# Substitutions in a nanobody directed at a Plus3 domain

The starting design was a 120-residue nanobody that set all three CDR loops against the Plus3 domain of Arabidopsis thaliana zinc finger CCCH domain-containing protein 19. Every structure and outcome described here was predicted by a model, not measured.

Target sequence: AVDMHNINLIYLRRSLVEDLLEDSTAFEEKVASAFVRLRISGNQKQDLYRLVQVVGTSKAPEPYKVGKKTTDYVLEILNLDKTEVISIDIISNQDFTEDECKRLKQSIKCGLINRLTVGDIQEKAIALQEVRV

Starting design: QLQLVESGGGLVQPGGSLRLSCEASGFIFRLIFMAWYRQAPGKQRELVAFINIFGETNYADSVKGRFTISRDNAKNTVYLQMNSLRPEDTAIYYCAKDNGGSPSEGPDYWGKGTPVTVSS

Numbering is sequential along each chain rather than by an antibody scheme, and residues are the binder's unless marked as the target's. In CDR1, I28 lay against target P61, E62 and Y64, L31 against target V85 and S87, and F33 against target R39 and I90. CDR2 covered target L38 to G42, I86 and I90, with E56 pairing with target R50. In CDR3, K97, D98 and E105 formed salt bridges with target D89, R39 and R14, respectively.

1. With F29N, F33S and N52D, the complex was predicted to form about as readily as before. N29 gained a hydrogen bond to target S87 and D52 met target I40, while S33 gave up the ring's packing on target R39 and I90. Gains and losses may have cancelled as the pose shifted, and the starting design was kept.

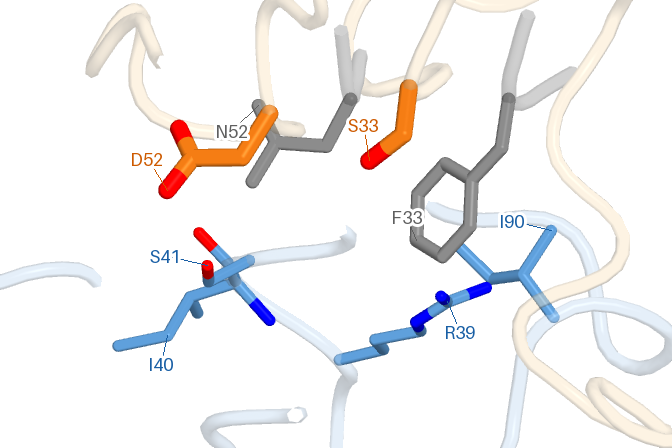
N52D and F33S beside target R39, I40 and I90, with old side chains gray, new ones orange and target residues blue. The close-ups each come from a single predicted structure, whose polar contacts are dashed; the text counts only contacts that most of the models share.

2. For the I53V, D98Q and E105W variant, predicted binding was far weaker than that of the starting design. No reliable pose emerged. The salt bridges to target R39 and R14 depended on the two acids, so their removal plausibly contributed.

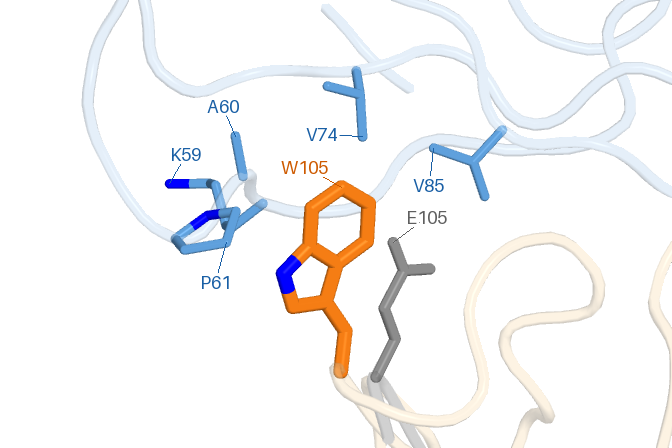
E105W near target K59, P61 and V85, with the old binder laid onto the new pose.

3. F33Y, F50Q and G100Y gave what was expected to be a far worse binder. It could not be placed with confidence. Both phenylalanines had rested on target R39, and tyrosine may not have fitted where G100 skimmed target D89 to N93.

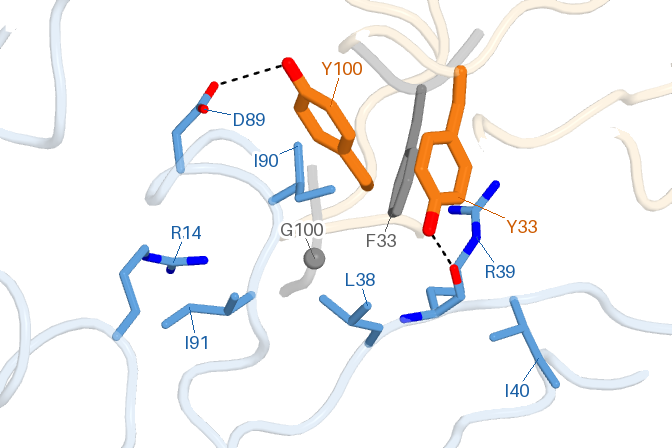
G100Y and F33Y with target R14, R39 and I90.

4. Together, R30S, F33N and E56I were a predicted setback. The pose was uncertain, but isoleucine could not have kept the salt bridge from E56 to target R50.

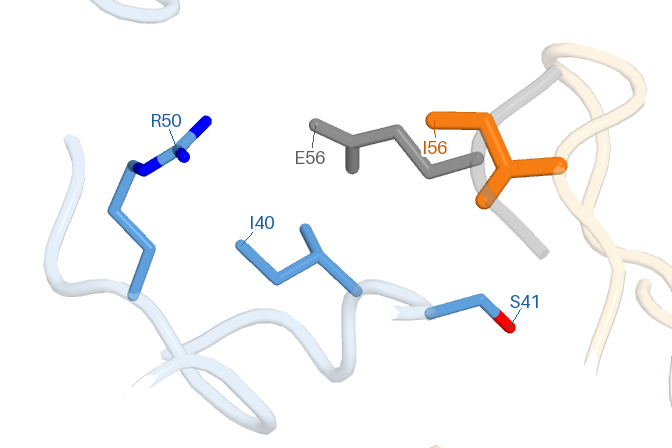
E56I with target I40, S41 and R50.

5. With R30S, N52D and N58D, the modelled complex probably formed less readily. The hydrogen bond from position 58 moved from the backbone of target G42 to that of target N43. In the shifted pose, L31 lost its backbone bond to target S87 and I53 left target I90, perhaps outweighing the new contacts.

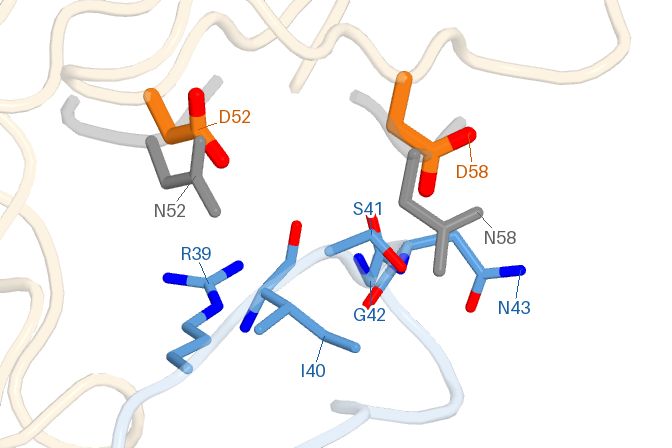
N58D and N52D along target R39 to N43.

6. The G100N, S102Y and P103N variant had predicted binding on par with the starting design. N100 made hydrogen bonds to target R14 and I90, N103 made one to target N93, and position 102 moved from target Q94 to target G67. Losses at L31, I53 and E56 may have offset the gains, and the variant was not kept.

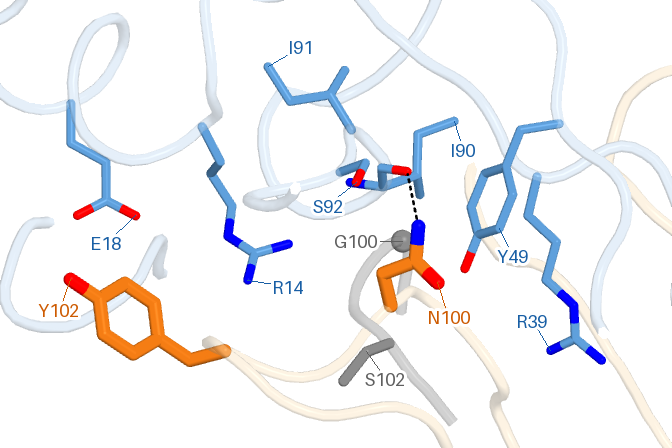
G100N and S102Y with target R14, Y49 and I90.

7. L31H, F33M and F54Q made a far worse binder in the prediction. No dependable pose was found. Polar replacements may have suited the largely nonpolar contacts poorly, since L31 had lain on target V85 and F54 on target L38.

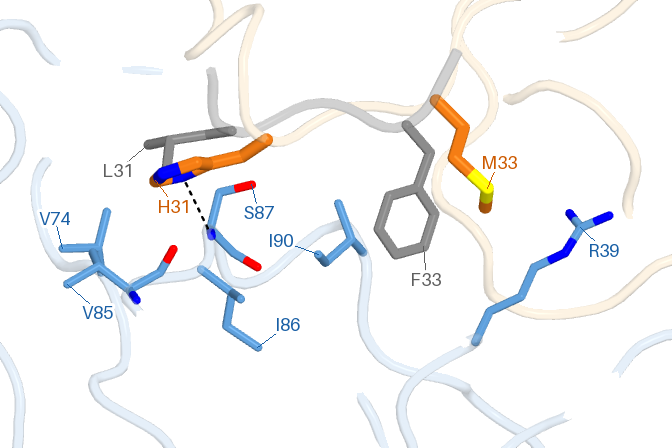
L31H and F33M with target R39, V85 and I90.

8. I28K and G100S amounted to a computed setback. Placement was uncertain, though a charged lysine was plausibly a poor substitute for isoleucine against the rings of target P61 and Y64.

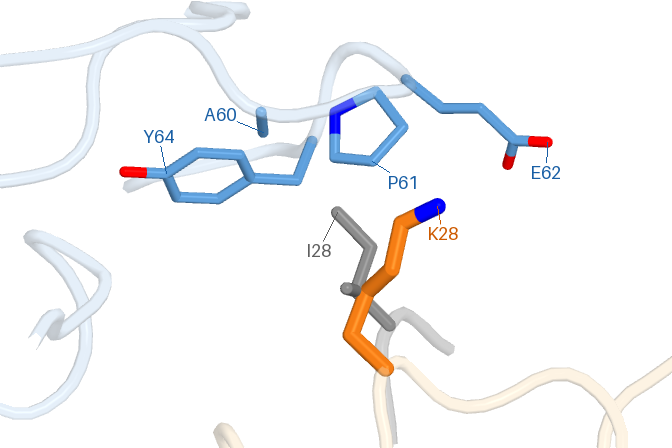
I28K with target P61, E62 and Y64.

9. After R30S, E56I and G101T, the complex was predicted to form far less readily. The pose was unresolved. The acid facing target R50 was again missing, and threonine may have crowded the spot where the G101 backbone had bonded to target Y49.

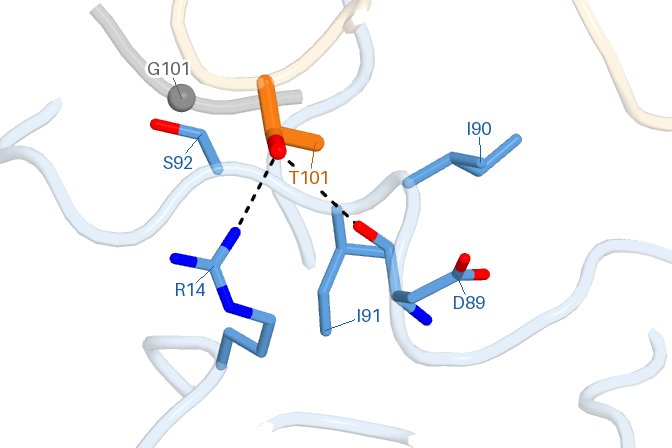
G101T with target R14 and D89 to S92.

10. For F33N, E56L and G101T, computed binding was weaker than that of the starting design. N33 lost the ring's packing, and L56 kept contact with target I40 but had no bridge to target R50. T101 hydrogen-bonded to target R14, while E105 lost its bridge to that arginine. The new contacts apparently did not repay these losses.

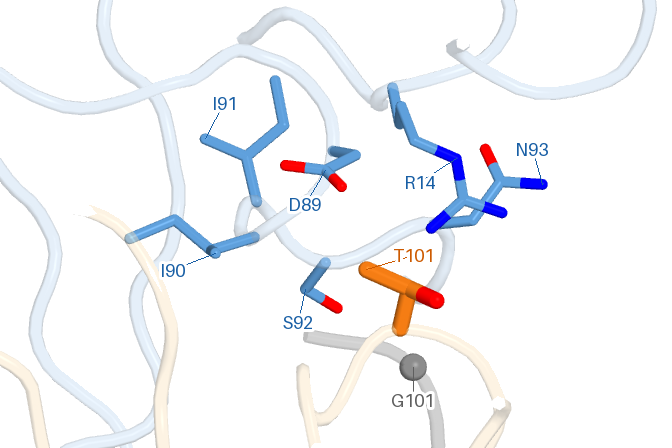
G101T with target R14, I90 and I91.

11. E56D, N58D and S102D yielded a better predicted binder, which became the best design so far. S102 had only leaned on target Q94, whereas D102 added a salt bridge to target R14 and hydrogen bonds to target S92 and the backbone of target N93. D56 lost the bridge to target R50 and D58 the bond to target G42, so D102 seemed the likeliest contributor, although it was not tested alone.

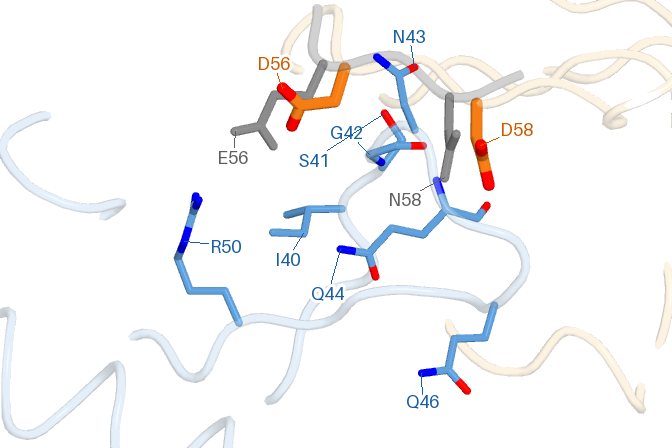
N58D and E56D with target I40, G42 and R50.

12. F33N, D58N and G101A were a predicted improvement, and all were carried forward. N33 only grazed target I90, where the ring had packed, N58 stayed against target G42, and A101 kept the backbone bond to target Y49. The contacts did not explain the gain.

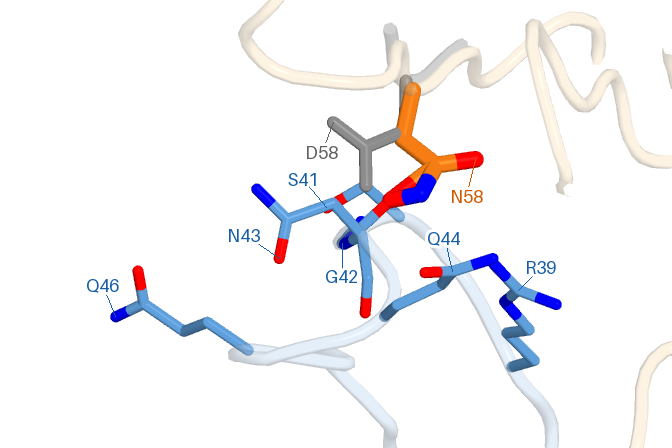
D58N with target S41, G42 and N43.

13. With N33W, D56W and N99Y, the complex was expected to form far less readily than with the best design so far. No trustworthy pose remained. Large rings replaced small polar side chains near target I90, I40 and D89, and may have overfilled the interface.

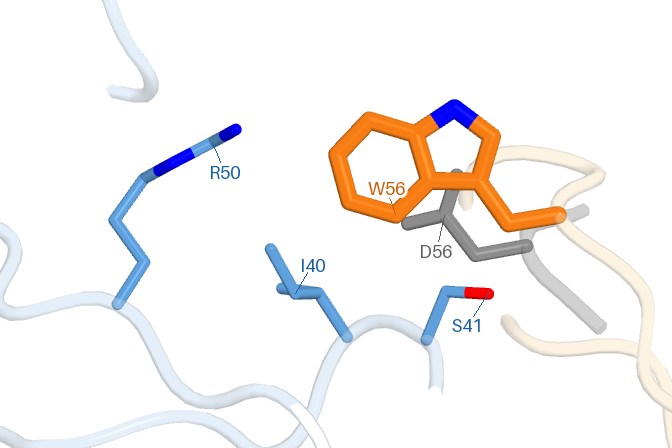
D56W with target I40, S41 and R50.

14. The A101W and Y109D variant showed far weaker predicted binding. W101 kept the backbone bond to target Y49 and spread over target R14 and D89 to S92, but D102 lost its packing on target S92 and N93, which suggested crowding. Position 109 made no lasting target contact in either form, though an effect on loop shape remained possible.

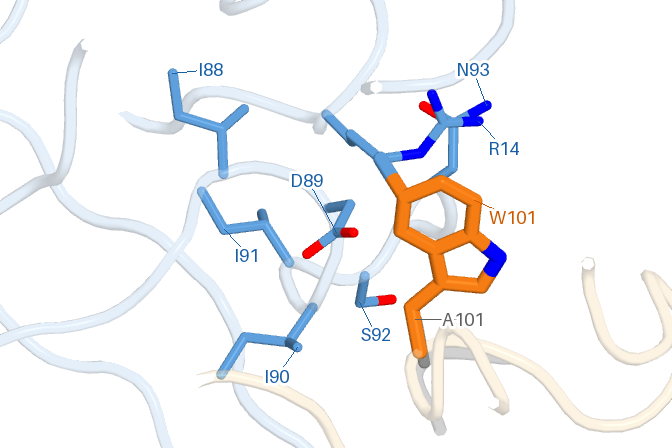
A101W with target R14 and I88 to N93.

15. N52L and D98W were likely a neutral change in the model and were not kept. L52 exchanged a hydrogen bond to the backbone of target R39 for packing along target R39 to S41, perhaps an even trade. D98 had no steady contact in the best design so far, and W98 merely brushed target R39.

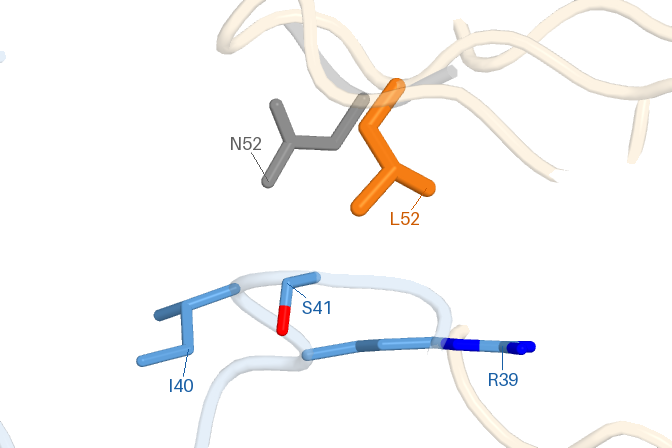
N52L with target R39, I40 and S41.

16. L31F and D56L were a predicted setback. F31 reached target V74 but lacked the backbone bond to target S87, while L56 lay on target I40 as aspartate had. F50 and N52 both lost contacts with target R39, so the larger side chains may have unsettled CDR2.

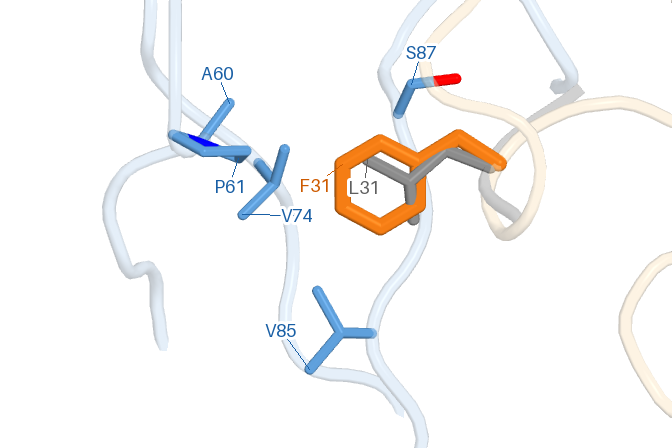
L31F with target V74, V85 and S87.

17. With N33Q and N58D, the complex was predicted to form more readily, and this became the best design so far. The longer Q33 packed against target I90, D58 hydrogen-bonded to the backbone of target G42, and N99 gained a bond to target D89. Either substitution could have been responsible.

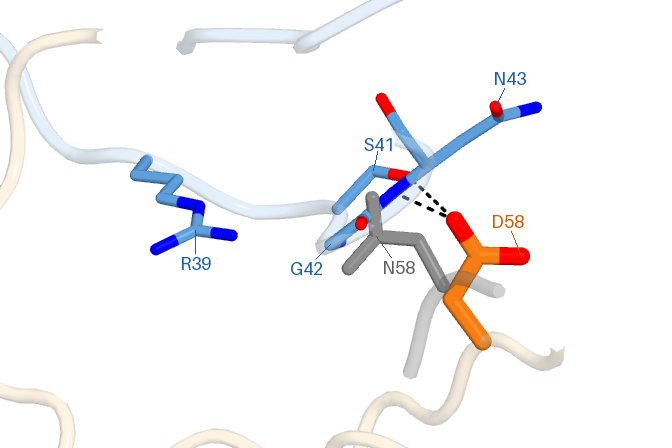
N58D with target R39, G42 and N43.

18. For D58N and A101T, modelled binding was weaker than that of the best design so far. N58 bonded to target R39 instead of target G42, and T101 added a bond to the backbone of target I90. However, N99 lost its bond to target D89 and L31 its packing on target I86 and S87, so local gains may have cost fit elsewhere.

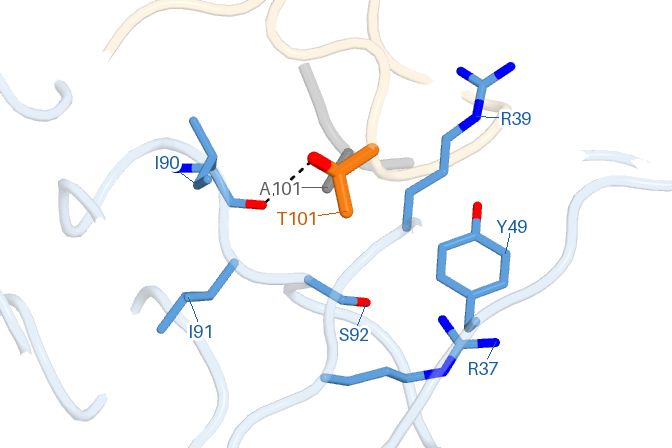
A101T with target Y49, I90 and S92.

The best design overall came from step 17 and carried F33Q, E56D, N58D, G101A and S102D. It was predicted to bind far better than the start, with moderate confidence in its interface.

Final design: QLQLVESGGGLVQPGGSLRLSCEASGFIFRLIQMAWYRQAPGKQRELVAFINIFGDTDYADSVKGRFTISRDNAKNTVYLQMNSLRPEDTAIYYCAKDNGADPSEGPDYWGKGTPVTVSS

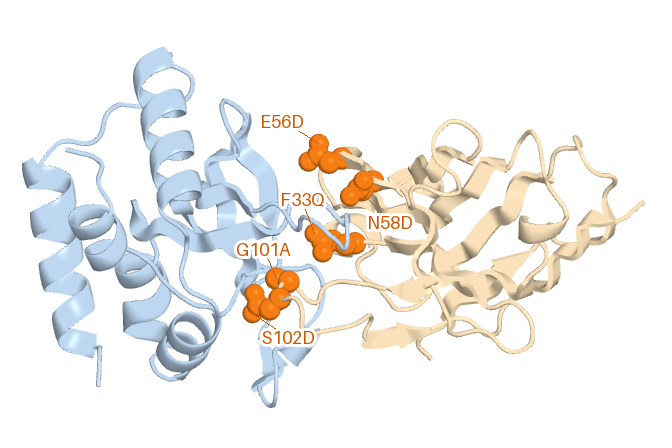
The whole final complex, with the target pale blue, the binder pale orange and side chains that differ from the start as orange spheres.

Because substitutions always came in groups, preferences at single positions were inferred. The predictions favored nonpolar side chains at I28, L31, F50, I53 and F54, covering target P61, V85, I86, I90, L38 and R39. They favored complementary charges in CDR3, with K97 at target D89, D98 at target R39 (though replaceable in step 15), E105 at target R14, and D102 hydrogen-bonding to target S92 and N93. Glutamine served at position 33, so no ring was needed against target I90, and both aspartate and asparagine at position 58 appeared in improved designs. The predictions disfavored variants with anything larger than alanine at 101, a hydrophobic residue at 56, or polar replacements at 28, 31 and 54.